# Side-chain replacements in a nanobody against a Methanococcus RelE/StbE toxin

The target is an addiction module toxin of the RelE/StbE family from Methanococcus, and the binder is a nanobody (VHH).

Target sequence: MSDMKLAIRDKRVQKKLQKIFKKDKVHGDAIDSALDKILEYPNRGIPMTGELAGFRHLHVYDSFVILYFVDEVNNVIYIDNYGHHDEMYSWNDKMKKSKK

Starting nanobody: QLQLVETGGGLVKPGGSLRLSCVVSGFFISRYIMAWVRQAPGKELEWVSSIKVLLNLPYYEDSVKGRFTISTDNAKNTLYLQMSSLKPEDTAVYYCARSTDVDSVGGVDHWGQGTQVTVSS

Predicted structure:
Amino acid sequence: MSDMKLAIRDKRVQKKLQKIFKKDKVHGDAIDSALDKILEYPNRGIPMTGELAGFRHLHVYDSFVILYFVDEVNNVIYIDNYGHHDEMYSWNDKMKKSKK
Amino acid sequence: QLQLVETGGGLVKPGGSLRLSCVVSGFFISRYIMAWVRQAPGKELEWVSSIKVLLNLPYYEDSVKGRFTISTDNAKNTLYLQMSSLKPEDTAVYYCARSTDVDSVGGVDHWGQGTQVTVSS
């Protein structure tokens, strides 16, 4: 496997994940397993479209997803969001508004 | 070639403070659980603190909570332990470690050389 860094660049995402790991070990272990899968094969996740083109998502439990970006130039994988899969259209919409 | 190199140990009076540093090469700490483990003379290894580095999520053994702070500088690939309100019972060799779990010695898979901390009048 390539040696890529993992990073979180949005402190709100970091705090969201901290809360899950603090109170729900089974959920936290599932997130850890998904991160291992991303590190094993960074292109495993489903490519995003629209305003999130270039990002990928990977399912954790059927209902939750990790949104991430593989920066091959800087050799880092950014974990950019986590939440229920129904939130993905909301993430796309927020990106569209921020570009205005 | 994995290396974990601790510095910052020394002699300090009770109530004093020290900051330990661990410079890591050969892997990116952001991918791992990093830990501090200590061994007092004639005693078994004791887990002290761990951090899930990606999440900046620390864990502490009960006797050090509120006195010790684990942190990282991911750009420098460096782990820290800020120790305050030091007591004679904190006297030990302190090891920087990479671990597979957040609260045991048994999960450690890589060790540094250790740095001596001595708390004495």
């Amino acid at each position: 496997m390539s040696d890529m860094k993992l990073a979180i660049r949005d402190k709100r995402v970091q705090k969201k994940l901290q809360k899950i790991f603090k109170k729900d070990k089974v959920h936290g272990d599932a997130i850890d397993s998904a991160l291992d899968k991303i590190l094993e094969y960074p292109n495993r996740g489903i490519p995003m479209t629209g305003e999130l083109a270039g990002f990928r998502h990977l399912h954790v439990y059927d209902s939750f997803v990790i949104l991430y970006f593989v920066d091959e130039v800087n050799n880092v994988i950014y974990i950019d969001n986590y939440g229920h899969h129904d939130e993905m259209y909301s993430w796309n919409d927020k990106m569209k508004k921020s570009k205005k | 070639q994995l290396q974990l190199v601790e510095t910052g140990g020394g002699l300090v009076k009770p109530g004093g403070s020290l900051r330990l540093s661990c410079v890591v090469s050969g892997f990116f700490i952001s991918r791992y659980i990093m830990a501090w483990v200590r061994q007092a003379p004639g005693k078994e290894l004791e887990w002290v603190s761990s951090i899930k580095v990606l999440l900046n999520l620390p864990y502490y053994e009960d006797s050090v909570k509120g006195r010790f702070t684990i942190s990282t500088d991911n750009a420098k690939n460096t782990l820290y332990l800020q120790m305050s309100s030091l007591k004679p019972e904190d006297t030990a060799v302190y090891y920087c470690a990479r671990s597979t779990d957040v609260d045991s010695v048994g999960g450690v898979d890589h060790w540094g050389q250790g740095t001596q901390v001595t708390v004495s009048s």

The site combines the target's N-terminal stretch of loop and strand, D3 to I8, with helical surfaces bearing Q14, L17, Q18, F21, K22, D32 and L39. The starting nanobody meets it through F28, S30 and R31 in CDR1, and K52 and L54 to L57 in CDR2. Numbering is sequential along each chain and follows no antibody scheme. All structures and outcomes here are model predictions, not experimental results.

## 1. L57I

For L57I in CDR2, predicted binding is lower than for the starting design, which remains the current lead. Leucine rests against target Q18, F21 and K22, whereas isoleucine reaches only Q18 and F21. Moving the branch closer to the backbone probably leaves the side chain covering less of this helix.

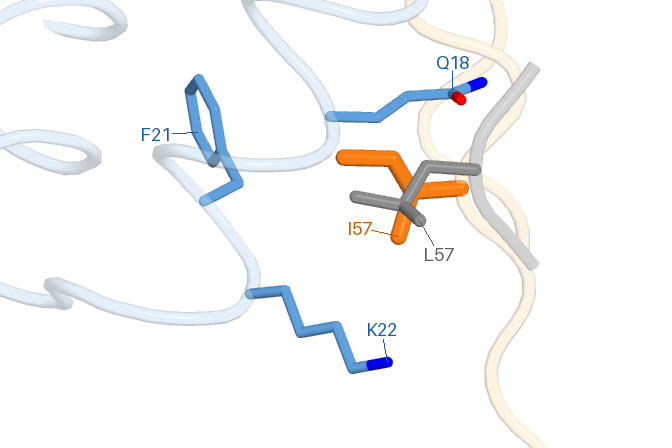
L57I beside target Q18, F21 and K22, with the old side chain gray, the new one orange and target residues blue. Throughout, dashed lines are the polar contacts of just the one model drawn; only those that persist from model to model count as bonds in the text.

## 2. R31Y

R31Y in CDR1 reduces modelled engagement relative to the current lead. Arginine forms a salt bridge with target D3, hydrogen-bonds to the M4 backbone and touches L39. In a shifted pose, tyrosine lies against L6, D36 and L39 and hydrogen-bonds to D36. These contacts apparently do not make up for the lost polar links to the N-terminal loop.

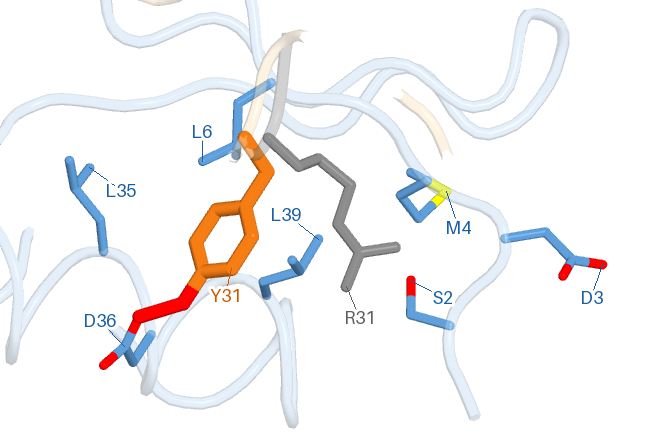
R31Y with target D3, M4, L6, D36 and L39.

## 3. S30Y

The predicted interaction of the S30Y mutant is far weaker than that of the current lead. This CDR1 serine hydrogen-bonds to the backbone of target L6, while tyrosine leans on K5 and L6 without that bond. A large ring seems poorly suited to a position so close to the target's strand.

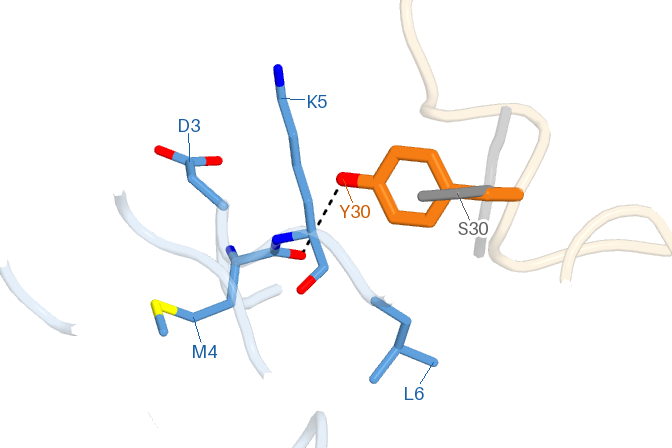
S30Y with target D3, M4, K5 and L6.

## 4. S30H

The S30H mutant looks like a step backward in the predictions. Histidine hydrogen-bonds to the target L6 backbone just as serine does, so the contacts alone do not explain the decline. The ring's added bulk is one possible cost.

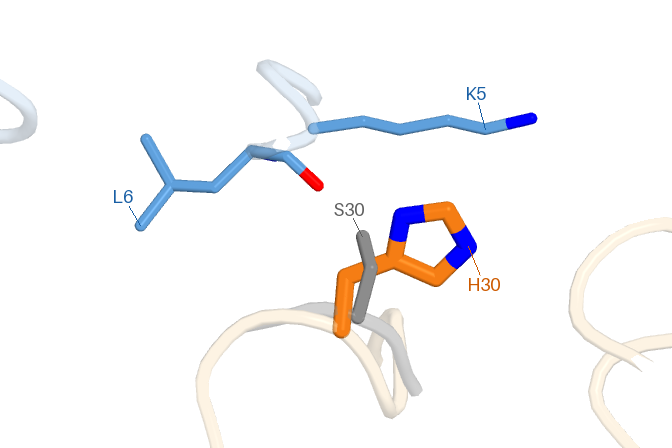
S30H with target K5 and L6.

## 5. L55I

If L55I is introduced in CDR2, binding is expected to improve, and this mutant becomes the current lead. Isoleucine keeps leucine's contacts with target L17 and F21 and its backbone hydrogen bond to Q18, and now also nestles against Q18. The β-branched shape may fit this part of the helix more closely, although binder L57 loses contact with target F21.

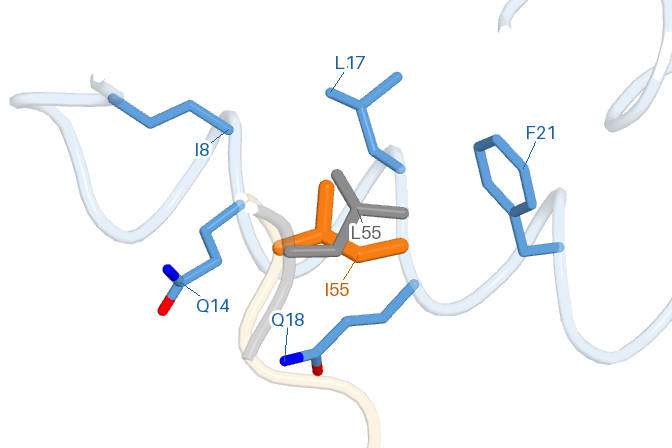
L55I with target Q14, L17, Q18 and F21.

## 6. R31Y

The calculations indicate that R31Y, now added to the lead carrying I55, disfavors complex formation. Here arginine pairs with target D3 and touches L6 and L39. Tyrosine retains the leucine contacts but exchanges the salt bridge for packing and a hydrogen bond with D36. As before, the aromatic ring appears a poorer match for this mixed acidic and nonpolar patch.

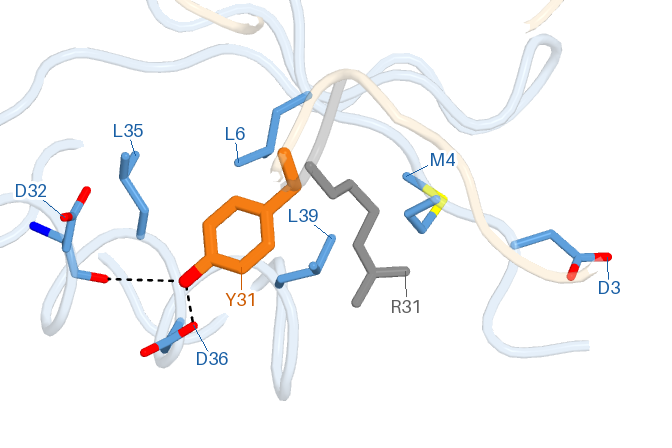
R31Y with target D3, L6, L35, D36 and L39.

## 7. L54R

For L54R in CDR2, computed binding is lower than for the current lead. Leucine sits against target L6, A7 and I8, and its backbone hydrogen-bonds to Q14. The mutant adopts a different pose, in which arginine touches L6 and L39, forms salt bridges with D32 and D36, and hydrogen-bonds to the D32 backbone. The new charge pairs seem not to compensate for losing leucine's fit on the nonpolar patch.

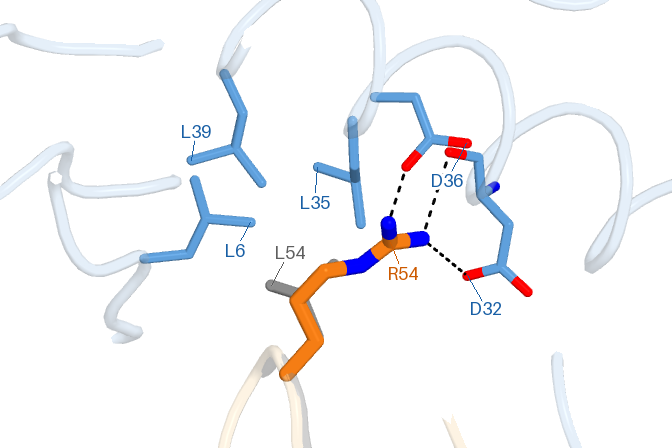
L54R with target L6, D32, D36 and L39, the old binder superimposed on the new pose.

## 8. S30Y

S30Y sharply reduces predicted engagement relative to the current lead, which now carries I55. Serine's hydrogen bond to the target L6 backbone gives way to one with the K5 backbone, plus packing against K5 and L6. Binder F28 also loses target M4, and binder R31 loses its salt bridge with target D3, suggesting that the ring displaces neighboring parts of CDR1.

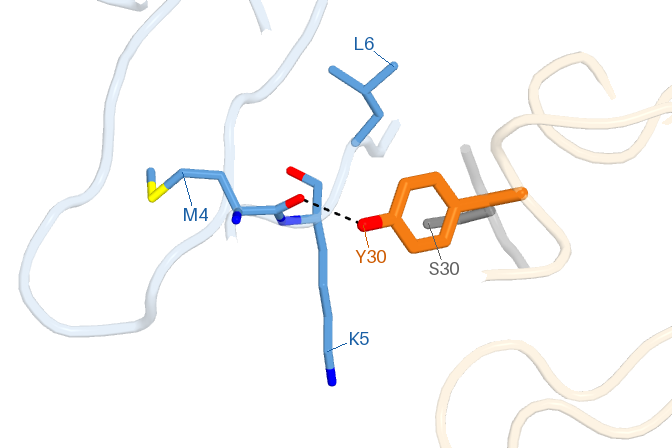
S30Y with target M4, K5 and L6.

## 9. S30A

The modelled interaction of the S30A mutant loses strength against the current lead. Alanine only grazes target L6 and lacks serine's hydrogen bond to its backbone. Because the replacement simply removes a hydroxyl, it suggests that small size is not enough and that the polar group contributes.

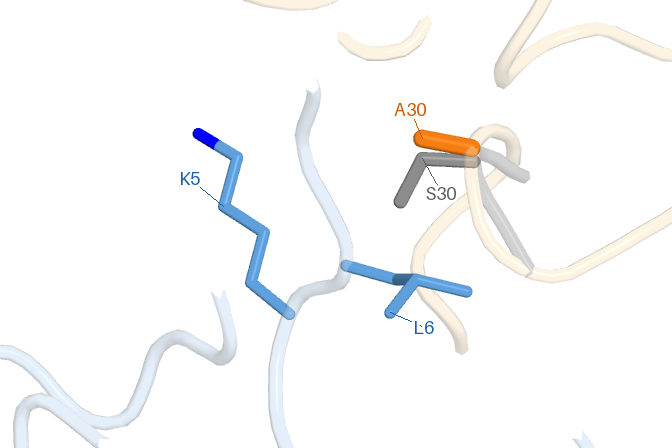
S30A with target K5 and L6.

## 10. S30W

The S30W mutant looks like a large setback for predicted binding. Tryptophan spreads over target M4, K5, L6 and L39 but gives up the hydrogen bond to the L6 backbone. Binder F28 again parts from target M4, and binder R31 from target D3. The broader contact probably comes at the expense of the loop's overall fit.

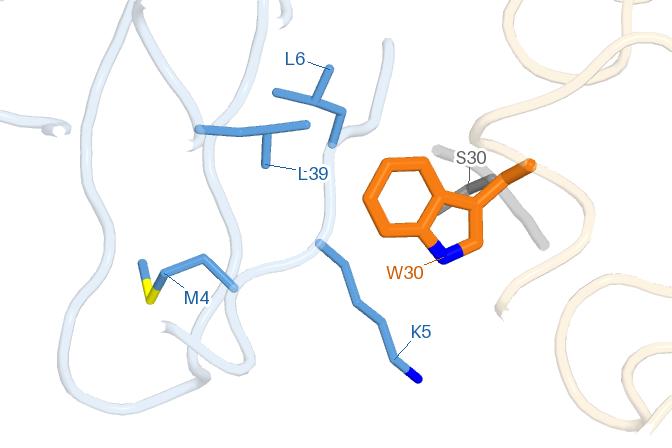
S30W with target M4, K5, L6 and L39.

## 11. K52R

With K52R in CDR2, the predicted result is better binding, and the replacement joins I55 in the current lead. Both lysine and arginine lie against target F21 and form a salt bridge with D32, so the contacts do not account for the gain. Arginine's flat guanidinium group may offer better geometry between the ring and the carboxylate.

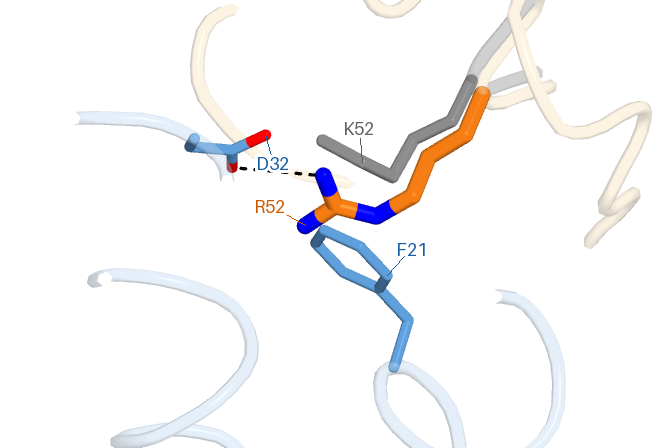
K52R with target F21 and D32.

## 12. R31N

The calculations indicate that R31N favors complex formation, and it is carried forward with R52 and I55. In the preceding lead, R31 touches target L6 and L39, and its salt bridge is with D36. Asparagine gives up that charge pair, keeps the leucine contacts and hydrogen-bonds to the backbones of M4 and L6. Binder L54 also regains its backbone hydrogen bond to target Q14. A short, neutral amide plausibly suits the exposed main chain, since it can both donate and accept hydrogen bonds.

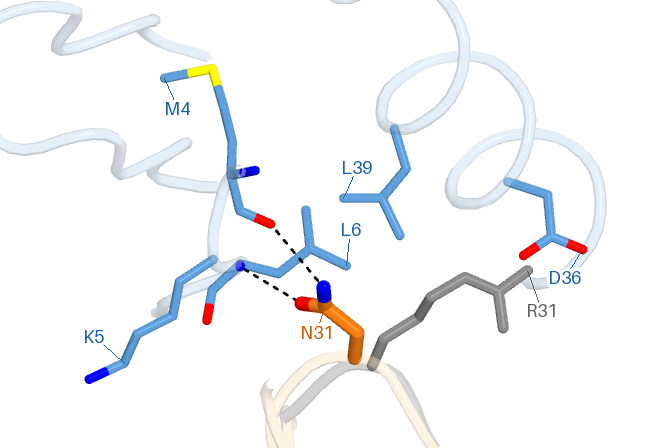
R31N with target M4, L6, D36 and L39.

## 13. F28W

For F28W in CDR1, predicted binding holds about steady, and the current lead keeps F28. Phenylalanine rests on target M4 and K5. Tryptophan retains K5, loses M4 and hydrogen-bonds to the D3 backbone, in what appears to be a roughly even exchange.

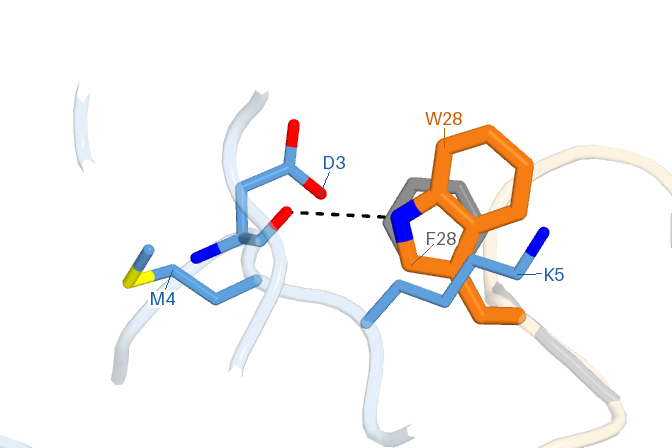
F28W with target D3, M4 and K5.

## 14. N31D

N31D greatly reduces computed engagement relative to the current lead. Asparagine bonds to the target M4 and L6 backbones and touches L6 and L39, but the aspartate mutant cannot be placed reliably, so its contacts are unknown. Aspartate is similar in size, which points to the missing amide donor, or a negative charge near target D3 and D36, as possible causes.

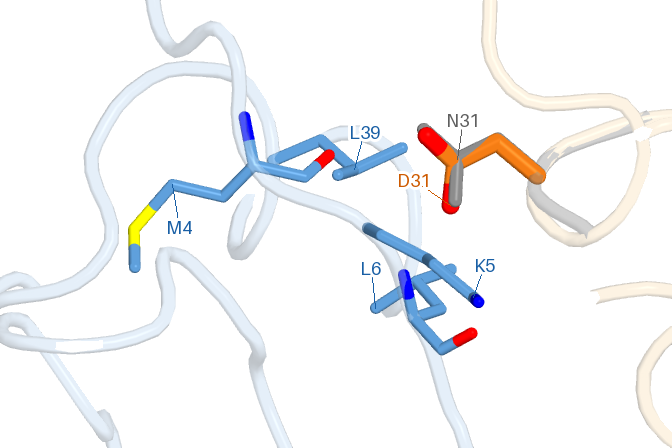
N31D with target M4, K5, L6 and L39, the mutant superimposed on the earlier design's pose.

## 15. N31F

The N31F mutant makes a much weaker predicted interaction than the current lead. Phenylalanine contacts target L6, L35, D36 and L39, but its side chain cannot reproduce asparagine's hydrogen bonds to the M4 and L6 backbones. Together with the tyrosine mutants, this suggests that aromatic packing is a poor substitute for polar links to the target's N-terminal stretch.

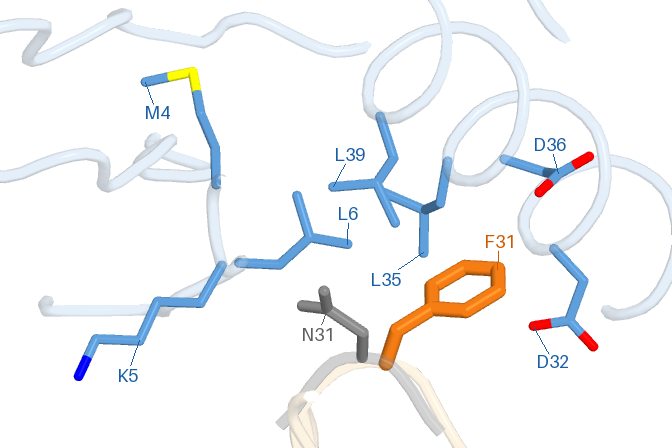
N31F with target M4, L6, L35, D36 and L39.

## 16. I55V

The I55V mutant looks about even with the current lead in the predictions, and I55 stays. Valine preserves the contacts with target L17, Q18 and F21 and the backbone hydrogen bond to Q18, so a smaller β-branched residue seems sufficient. Binder L54 loses its backbone hydrogen bond to target Q14 at no evident cost.

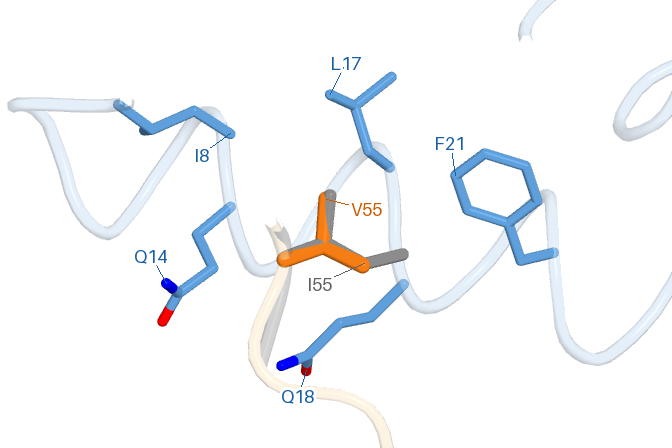
I55V with target Q14, L17, Q18 and F21.

## 17. F28H

If F28H is introduced, little change in binding is expected, and the current lead is retained. Histidine keeps phenylalanine's contact with target K5, loses M4, and hydrogen-bonds to both the backbone and side chain of D3. As with tryptophan, polar contact appears to offset the lost packing.

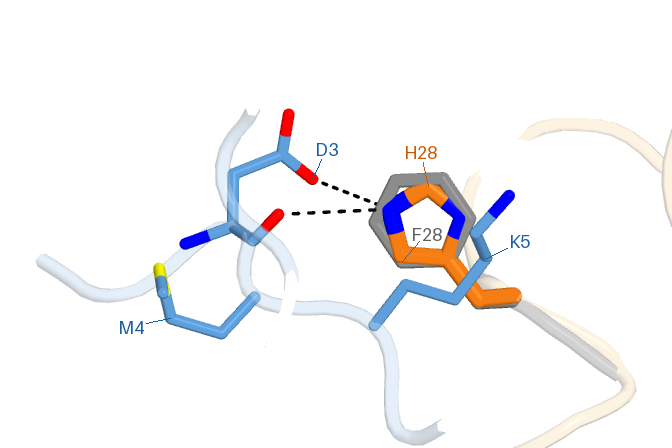
F28H with target D3, M4 and K5.

## The best design and what the target favors

The best design carries R31N, K52R and L55I. It is predicted to bind far better than the starting nanobody, and its interface is modelled with confidence.

Final nanobody: QLQLVETGGGLVKPGGSLRLSCVVSGFFISNYIMAWVRQAPGKELEWVSSIRVLINLPYYEDSVKGRFTISTDNAKNTLYLQMSSLKPEDTAVYYCARSTDVDSVGGVDHWGQGTQVTVSS

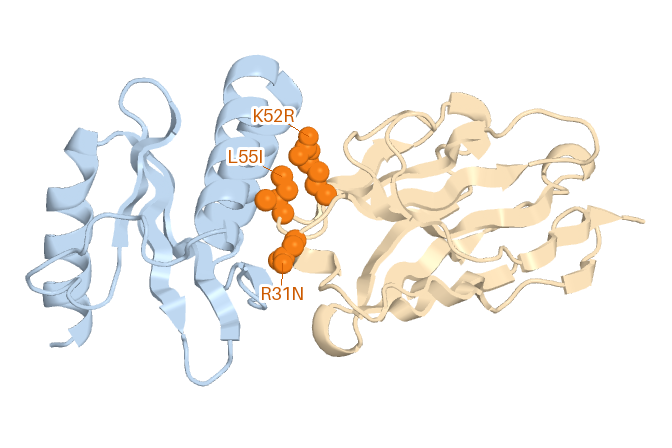
The whole final complex, with the target pale blue, the binder pale orange and the side chains from R31N, K52R and L55I as orange spheres.

Along the target's N-terminal stretch, the predictions favor compact polar side chains that can hydrogen-bond to the main chain. Asparagine is preferred at binder position 31, where it reaches the backbones of target M4 and L6. Serine outperforms every replacement tried at binder position 30, although those comparisons precede R31N and its bond to target L6 is not among the final contacts. Binder position 28 is more permissive, accepting phenylalanine, tryptophan or histidine against target K5.

In CDR2, the predictions favor arginine at position 52, facing target F21 and D32, and leucine at 54, against target L6, A7, I8 and L35. Binder position 55 does best with β-branched isoleucine or valine against target L17, Q18 and F21. The backbone of binder N56, which is not varied here, also bonds to target Q18, and leucine is preferred to isoleucine at 57, beside target Q18 and K22.

The predictions argue against rings at binder position 30 or removal of its hydroxyl, aromatic residues or aspartate at 31, and arginine at 54. At these positions, a larger side chain with new contacts tends to fare worse than a smaller one that matches the local chemistry.